A methionine near the C-terminus of the target, a cytoplasmic protein from Enterobacteriaceae, sits in a helical patch of nonpolar side chains bordered by charged ones. The binder designed against this patch is a 73-residue minibinder.

Target sequence: MINFEDSGLFLLELCDVFPIKRYFDISNNILAQYEGDIVYNFFHGNSWFDLAHHLDFKSDGESLEKGCLYLQCDEFKYCFPLYIYASLINHEGWAFEYSFFLHYLTPGVMEENVFSDFIEQFNEQQRVLIYEFVLYKVKNVQDPMAIDAFARFWMLYS

Starting binder: KKIVVLDFDFDSDDSDDKDFEKAIKAFKKLNGGDFSGISDDLREALMIVLETYLPTAGDEVREIIEEFIELLR

Co-folded model of the target and the binder:
């Protein structure tokens, strides 16, 4: 059972479930996006764990928000544990409030097959953790986007 | 676990009611109508979702939601 109330223990649990790439290189096509250089410099060459460990919402919040829009699906899949962690420790709601990353957990919100392709990239252990995360956000935060994700898919995953 | 993705229509005015009814029916079918074995966390999450949708549900879906709430109590 995952303890979402203790951020240190939770970050360690994420490391057990989601791999840490030694070198995380992202595509250069992000540089063509509005303020894409800022997002590129935040993610490129950094593991999701290092980013989570040093996260500062005042400086990093916009990069997190733009990241779920600008990163390619496989890049965003790699960073997904960073987003789970960030959503649980973000008690001030900087730029990351109502994050688009929960749309990746909800069928039908994005283009055809995006949800299915994204969710199938995770192994079962990873999907179980994501399920428990969605359940936690429904129960303890009553986050409208988590409620929507639960209603449209995750309640059937049980 | 099995990945089950329902075919929702997000663009219709009535789509939320019909999509939610579809999800409720799928959940009941997967559990065979027996909810005694579901975890307390799942039961609580289901109650929150049902109570969230209840105030805006049309009459037919409201009846389905109210029935499901009673089964979960």
């Amino acid at each position: 059972m995952i303890n979402f109330e203790d951020s240190g223990l939770f970050l360690l649990e994420l490391c057990d479930v989601f791999p840490i790439k030694r070198y995380f290189d992202i595509s250069n096509n992000i540089l063509a996006q509005y303020e894409g250089d800022i997002v590129y410099n935040f993610f490129h060459g950094n593991s999701w764990f290092d980013l989570a460990h040093h996260l500062d919402f005042k400086s990093d919040g916009e990069s997190l928000e733009k990241g779920c829009l600008y990163l390619q699906c496989d890049e965003f899949k790699y960073c997904f544990p960073l987003y789970i962690y960030a959503s649980l420790i973000n008690h001030e709601g900087w730029a990351f409030e109502y994050s688009f990353f929960l749309h990746y957990l909800t069928p039908g919100v994005m283009e055809e097959n995006v949800f299915s392709d994204f969710i199938e990239q995770f192994n079962e252990q990873q999907r179980v953790l994501i399920y428990e995360f969605v359940l936690y956000k429904v129960k303890n935060v009553q986050d409208p986007m988590a409620i929507d994700a639960f209603a449209r898919f995750w309640m059937l995953y049980s | 676990k099995k990945i089950v993705v329902l075919d929702f229509d997000f663009d219709s005015d009535d789509s939320d009611d019909k999509d939610f009814e579809k999800a409720i029916k799928a959940f009941k079918k997967l559990n065979g109508g027996d909810f005694s074995g579901i975890s307390d966390d799942l039961r609580e999450a289901l109650m929150i979702v049902l109570e969230t949708y209840l105030p805006t549900a049309g009459d037919e879906v409201r009846e389905i939601i109210e029935e499901f709430i009673e089964l979960l109590r």

All structures and binding effects here are computed estimates, and none has been tested by experiment.

At the start, the binder's N-terminal loop runs along target F115, F153 and L156. Its first helix lies against target A151, R152, L156 and that methionine, M155, while its second helix covers target V138, K139 and F150. Each variant makes one or two swaps in the baseline, meaning the best binder so far, and is judged against it.

Swapping K to G at position 1 is predicted to make the binder hold the target more tightly. The lysine rests on target Y157 and S158. Glycine gives up that packing, keeps the backbone hydrogen bond to target E124 and adds one to Y157, perhaps because its backbone turns more freely. Binder A23 also meets target M155. G1 joins the baseline.

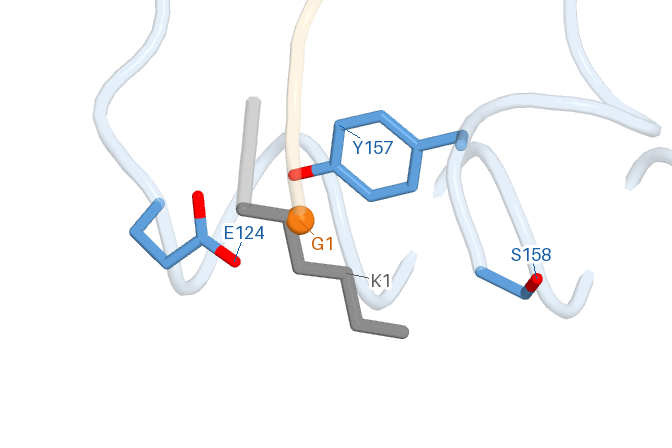
K to G at position 1 beside target E124, Y157 and S158, with the old side chain gray, the new one orange and target residues blue. Each close-up shows one of several predicted models, with close polar atoms joined by dashes; the text follows the consensus of the predictions, so the two can differ.

Changing L to Q at position 6 should make binding much weaker. In the binder's loop, leucine lies against target L156, whereas glutamine finds no lasting partner. Binder I3 and V4 also lose target F153 and L156, respectively, suggesting that a polar group here loosens the surrounding loop.

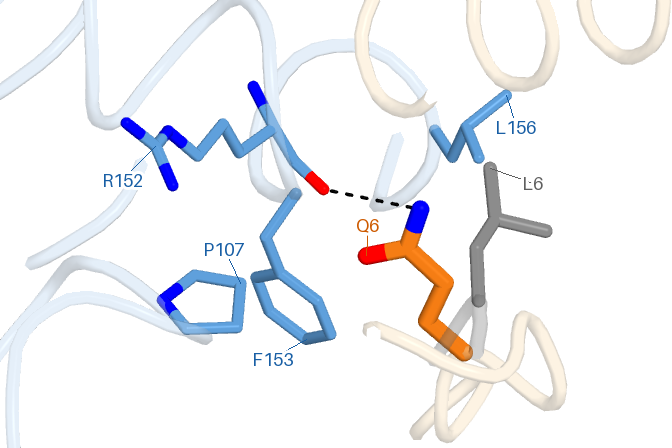
L to Q at position 6 near target F153 and L156, with the old binder overlaid on the new pose.

As I read the models, A to N at position 23 is a loss for binding. This first-helix residue keeps target M155, reaches L156 and hydrogen bonds to the backbone of A151 and R152. However, binder V5 comes away from target F115 and F153, a cost that may outweigh the new bonds in this baseline.

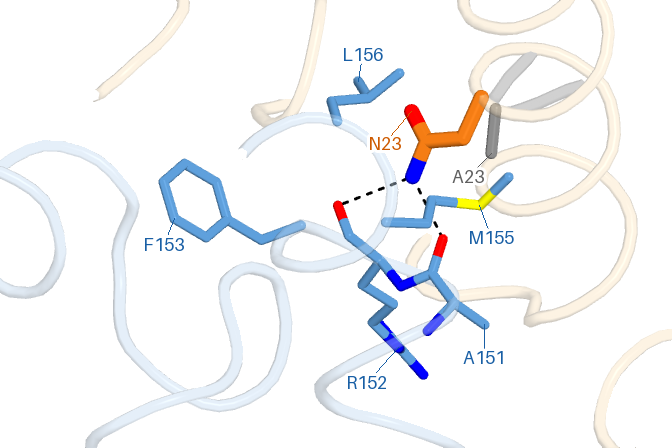
A to N at position 23, with target A151, R152, M155 and L156.

Pairing K to R at position 2 with L to M at position 42 seems to hurt predicted binding. Either loop residue only grazes the target. In the second helix, methionine adds target Y131 and M155 to leucine's contact with F150, but binder A23 loses target M155 and binder V49 loses target I147. Neither swap can be blamed alone.

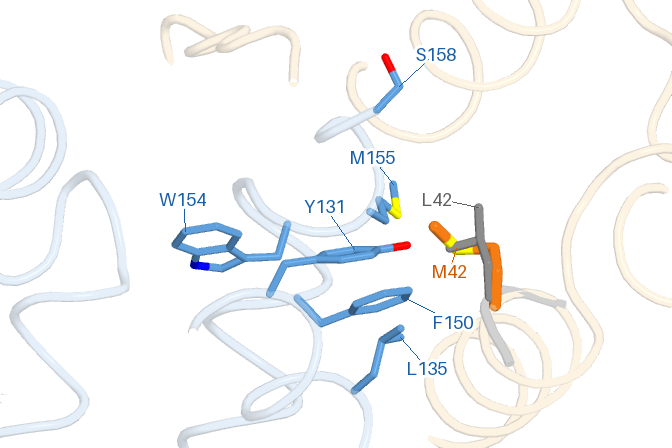
L to M at position 42, with target Y131, F150 and M155.

With I to L at position 3 and F to D at position 27, the binder is expected to bind far more loosely. Originally the loop isoleucine touches target R127 and F153, and the first-helix phenylalanine covers target M155 and L156. The variant cannot be placed reliably on the target. A charge facing that nonpolar pair is a plausible cause, though the swaps are not separated here.

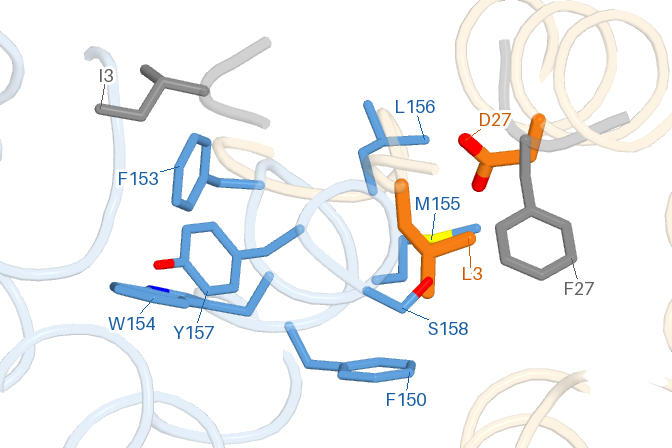
I to L at position 3 and F to D at position 27, overlaid on the earlier pose near target F153, M155 and L156.

Swapping A to M at position 26 should weaken binding greatly. Both side chains meet target L156 from the first helix, but with methionine, binder V4 loses that leucine and binder A23 loses target M155. The space probably suits a small residue, with extra bulk displacing its neighbors.

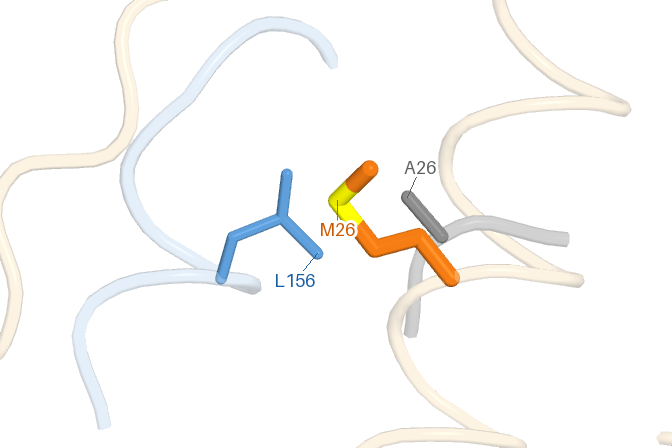
A to M at position 26, with target L156.

By the predictions, V to L at position 5 is a non-event for binding. Leucine lies on target F115 and F153 just as valine does, so this loop position appears to accept either aliphatic side chain. The baseline keeps valine.

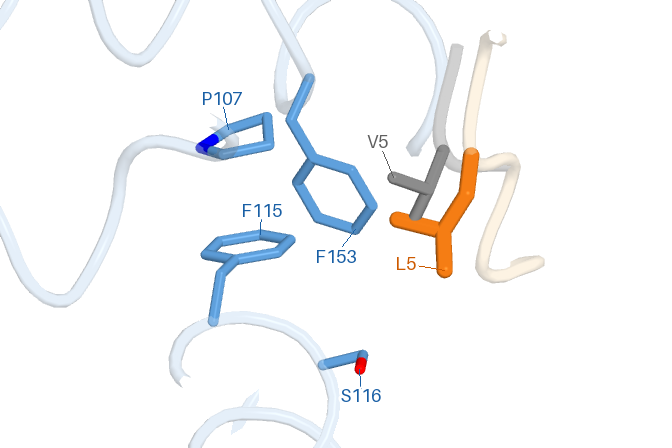
V to L at position 5, with target F115 and F153.

Together, A to F at position 23 and A to Y at position 45 seem to hurt modeled binding badly. The alanines face the target from separate helices, the first against M155 and the second against V138 and F150. With both enlarged, no trustworthy binding arrangement emerges. The rings may hold the helices off the surface, though either could be responsible.

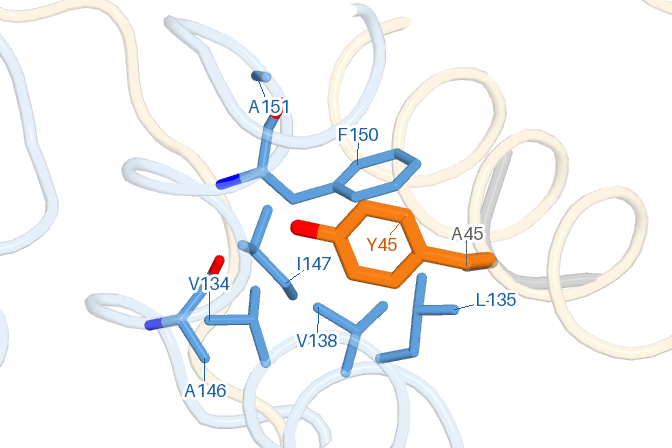
A to Y at position 45, overlaid on the earlier pose near target V138, I147 and F150.

The variant with G to M at position 1 and L to W at position 30 is predicted to bind much more loosely. Methionine leans on target E124 and Y157 but lacks glycine's backbone bond to Y157. In the first helix, tryptophan only brushes target L156, which leucine packs against, and binder A26 loses it too. Poorer coverage of this patch may contribute, but the two swaps' effects are entangled.

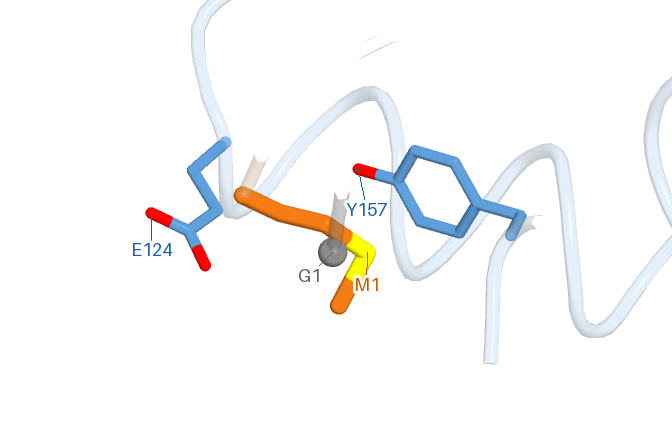
G to M at position 1, with target E124 and Y157.

Adding K to R at position 2 and L to A at position 50 should make binding tighter. Neither new residue holds a target contact, so the effect looks indirect. Binder F20, V49 and T52 gain target M155, A151 and I147, respectively, while the N-terminal loop sheds some contacts. A smaller side chain in the second helix may let both helices settle differently. Both swaps enter the baseline.

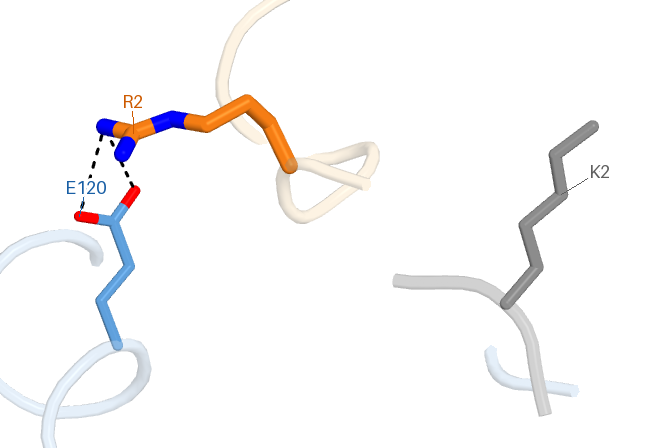
K to R at position 2 near target E120, with the old binder overlaid on the new pose.

I read Y to M at position 53 as making little difference to predicted binding. The second-helix tyrosine hydrogen bonds to target D148 and rests on A151, while methionine only skims them. A new contact between binder F68 and target M155 may compensate. Tyrosine stays.

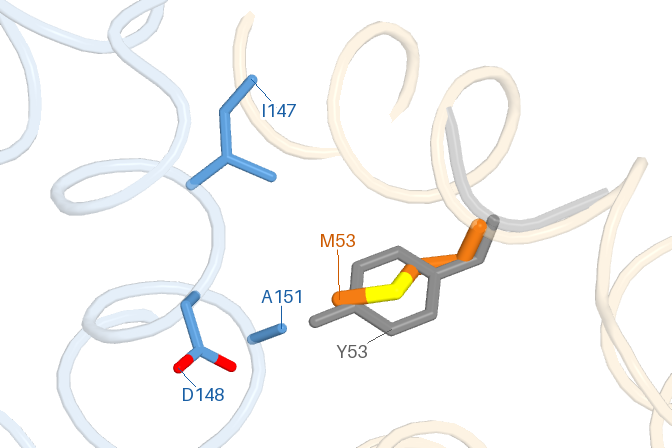
Y to M at position 53, with target I147, D148 and A151.

In the models, D to Q at position 16 seems binding-neutral. The first helix loses a salt bridge to target R152, and glutamine scarcely reaches the surface. Binder G1 and I3 pick up contacts, possibly offsetting the loss. The swap is not kept.

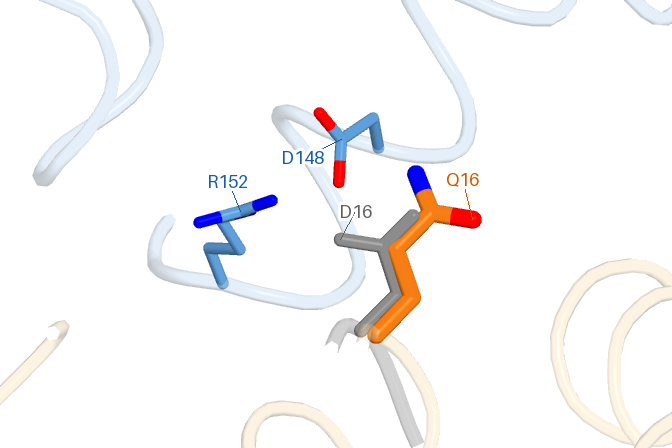
D to Q at position 16, with target D148 and R152.

On the present baseline, A to N at position 23 is predicted to tighten binding. Where alanine touches only target M155, asparagine again adds L156 and hydrogen bonds to the backbone of A151 and R152. This time the pose shifts: binder I48 gains target Q142 and I147, and binder D19 packs against target R152, although binder D16 loses its salt bridge and binder L30 leaves target L156. The intervening swaps at positions 2 and 50 apparently let the binder accommodate the same bonds at less cost. N23 is carried forward.

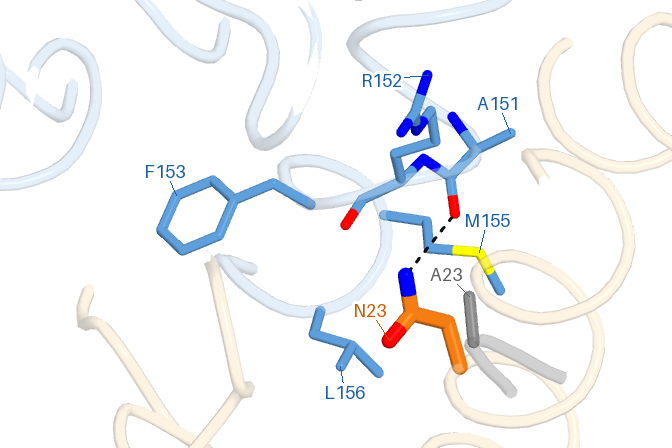
A to N at position 23, with target A151, R152, M155 and L156.

Reverting R to K at position 2 should leave binding about the same. Neither loop residue engages the target consistently, which points to binder A50 as the likelier source of the earlier paired gain. R2 remains in the baseline.

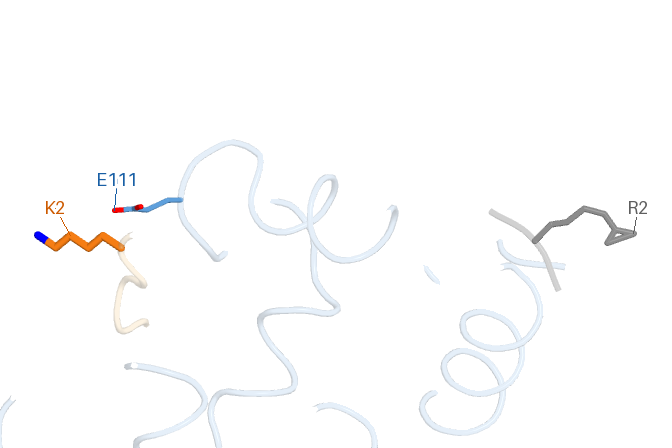
R to K at position 2 near target E111, with the old binder overlaid on the new pose.

As modeled, F to M at position 27 is neither a gain nor a loss for binding. Methionine covers target M155 and L156 as phenylalanine does, suggesting that a nonpolar side chain can serve here without a ring. Phenylalanine is retained.

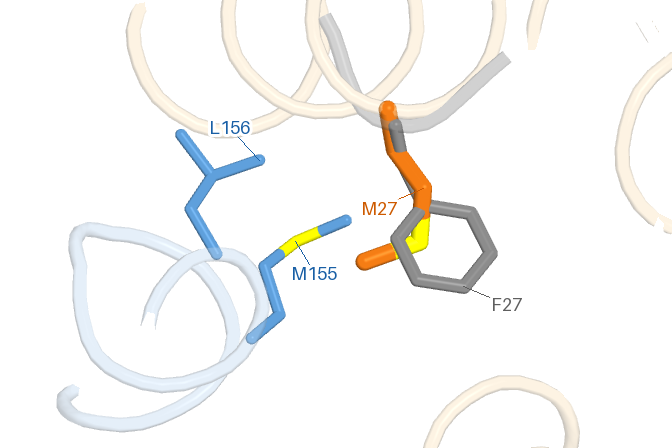
F to M at position 27, with target M155 and L156.

Combining D to H at position 19 with L to F at position 42 seems to hurt computed binding. Histidine abandons the first-helix aspartate's salt bridge and packing with target R152. Phenylalanine spreads beyond target F150 to Y131, L135, M155 and S158. The lost charge pair may outweigh that wider reach, or bulk at position 42 may itself be costly, since both variants that alter it fare worse.

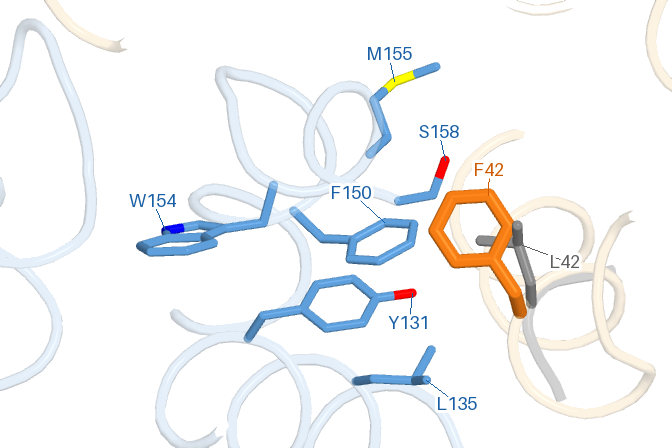
L to F at position 42, with target Y131, L135, F150, M155 and S158.

With D to Y at position 41, the binder is expected to bind much like the baseline. Tyrosine trades a second-helix salt bridge to target K139 for a hydrogen bond to N140 and packing across target M1, L135 and K139. Binder A45 meanwhile loses target V138 and F150. The changes appear to cancel, and aspartate stays.

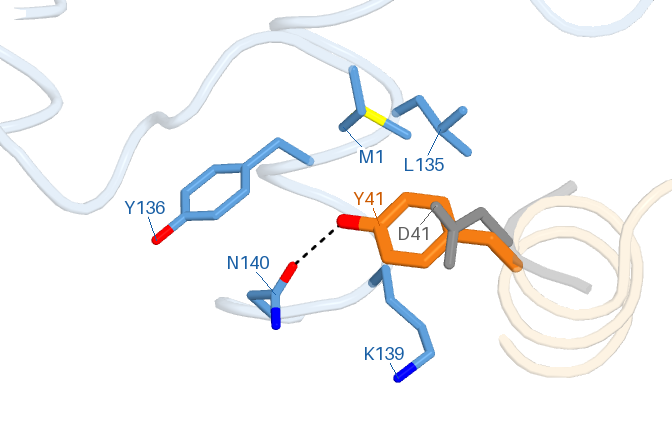
D to Y at position 41, with target M1, L135, K139 and N140.

Swapping F to D at position 27 on its own should make binding weaker. Aspartate still sits against target M155 and L156, so the contacts alone do not explain the drop. Because methionine is tolerated here, the likely cost is stripping water from a charge next to nonpolar side chains.

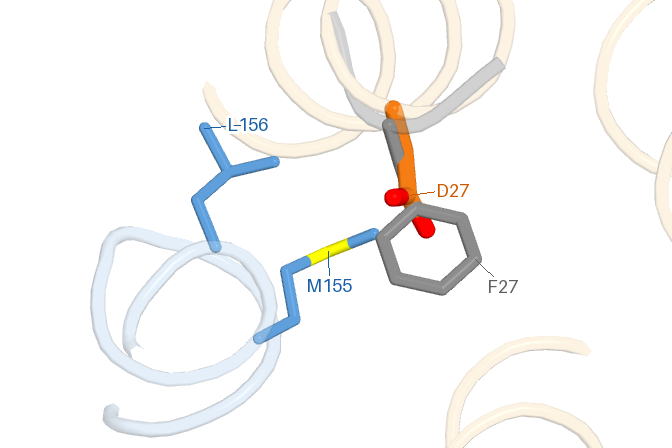
F to D at position 27, with target M155 and L156.

The way I see the prediction, F to K at position 8 is a non-event for binding. This loop phenylalanine touches target R152 in the starting design but has no stable partner in the baseline, and lysine finds none either. The swap is left out.

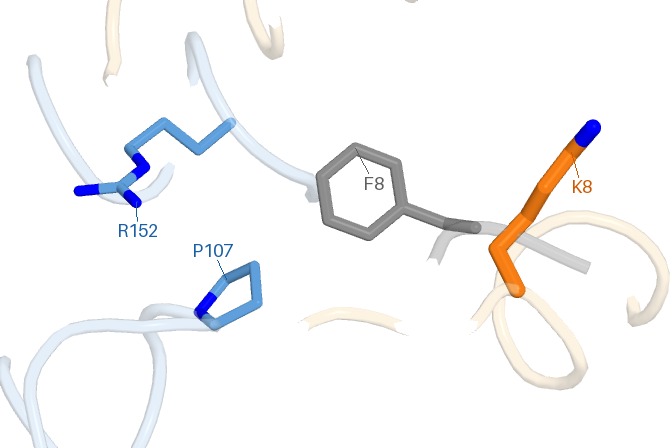
F to K at position 8, with target P107 and R152.

The best design overall carries K to G at position 1, K to R at position 2, A to N at position 23 and L to A at position 50. It is predicted to bind far better than the start, and its interface is modeled with confidence.

Final binder: GRIVVLDFDFDSDDSDDKDFEKNIKAFKKLNGGDFSGISDDLREALMIVAETYLPTAGDEVREIIEEFIELLR

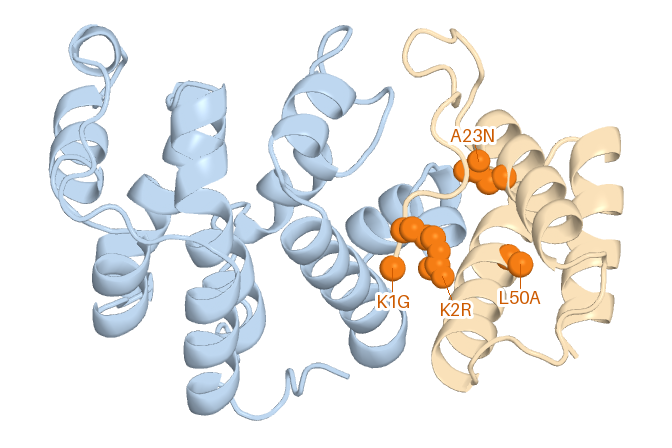
The final complex, with the target pale blue, the binder pale orange and side chains that differ from the start as orange spheres.

The predictions favor a binder that covers the target's nonpolar patch mainly with two helices. Binder F20, N23, A26 and F27 gather around target A151, M155 and L156, with F68 reaching M155 from the third helix. Position 26 does better small, and position 27 nonpolar, with either phenylalanine or methionine. Asparagine at position 23 bonds to the target backbone, but helps only in the baseline carrying R2 and A50. In the second helix, binder L42, A45, L46, I48, V49 and T52 supply largely aliphatic packing over target V138, I147 and F150, apparently aided by a small residue at position 50.

At the rim, binder D19 pairs with target R152, and binder D41 and E44 with target K139. D19 is prudent to keep, whereas positions 16, 41 and 53 each tolerate a replacement. The N-terminal loop matters in early variants but has no steady contacts in the final model. The predictions argue against a negative charge at position 27, bulk at position 26 and, while the loop is engaged, a polar residue at position 6. Large aromatic residues at positions 23, 30, 42 and 45 also look unfavorable, though that evidence comes only from paired swaps.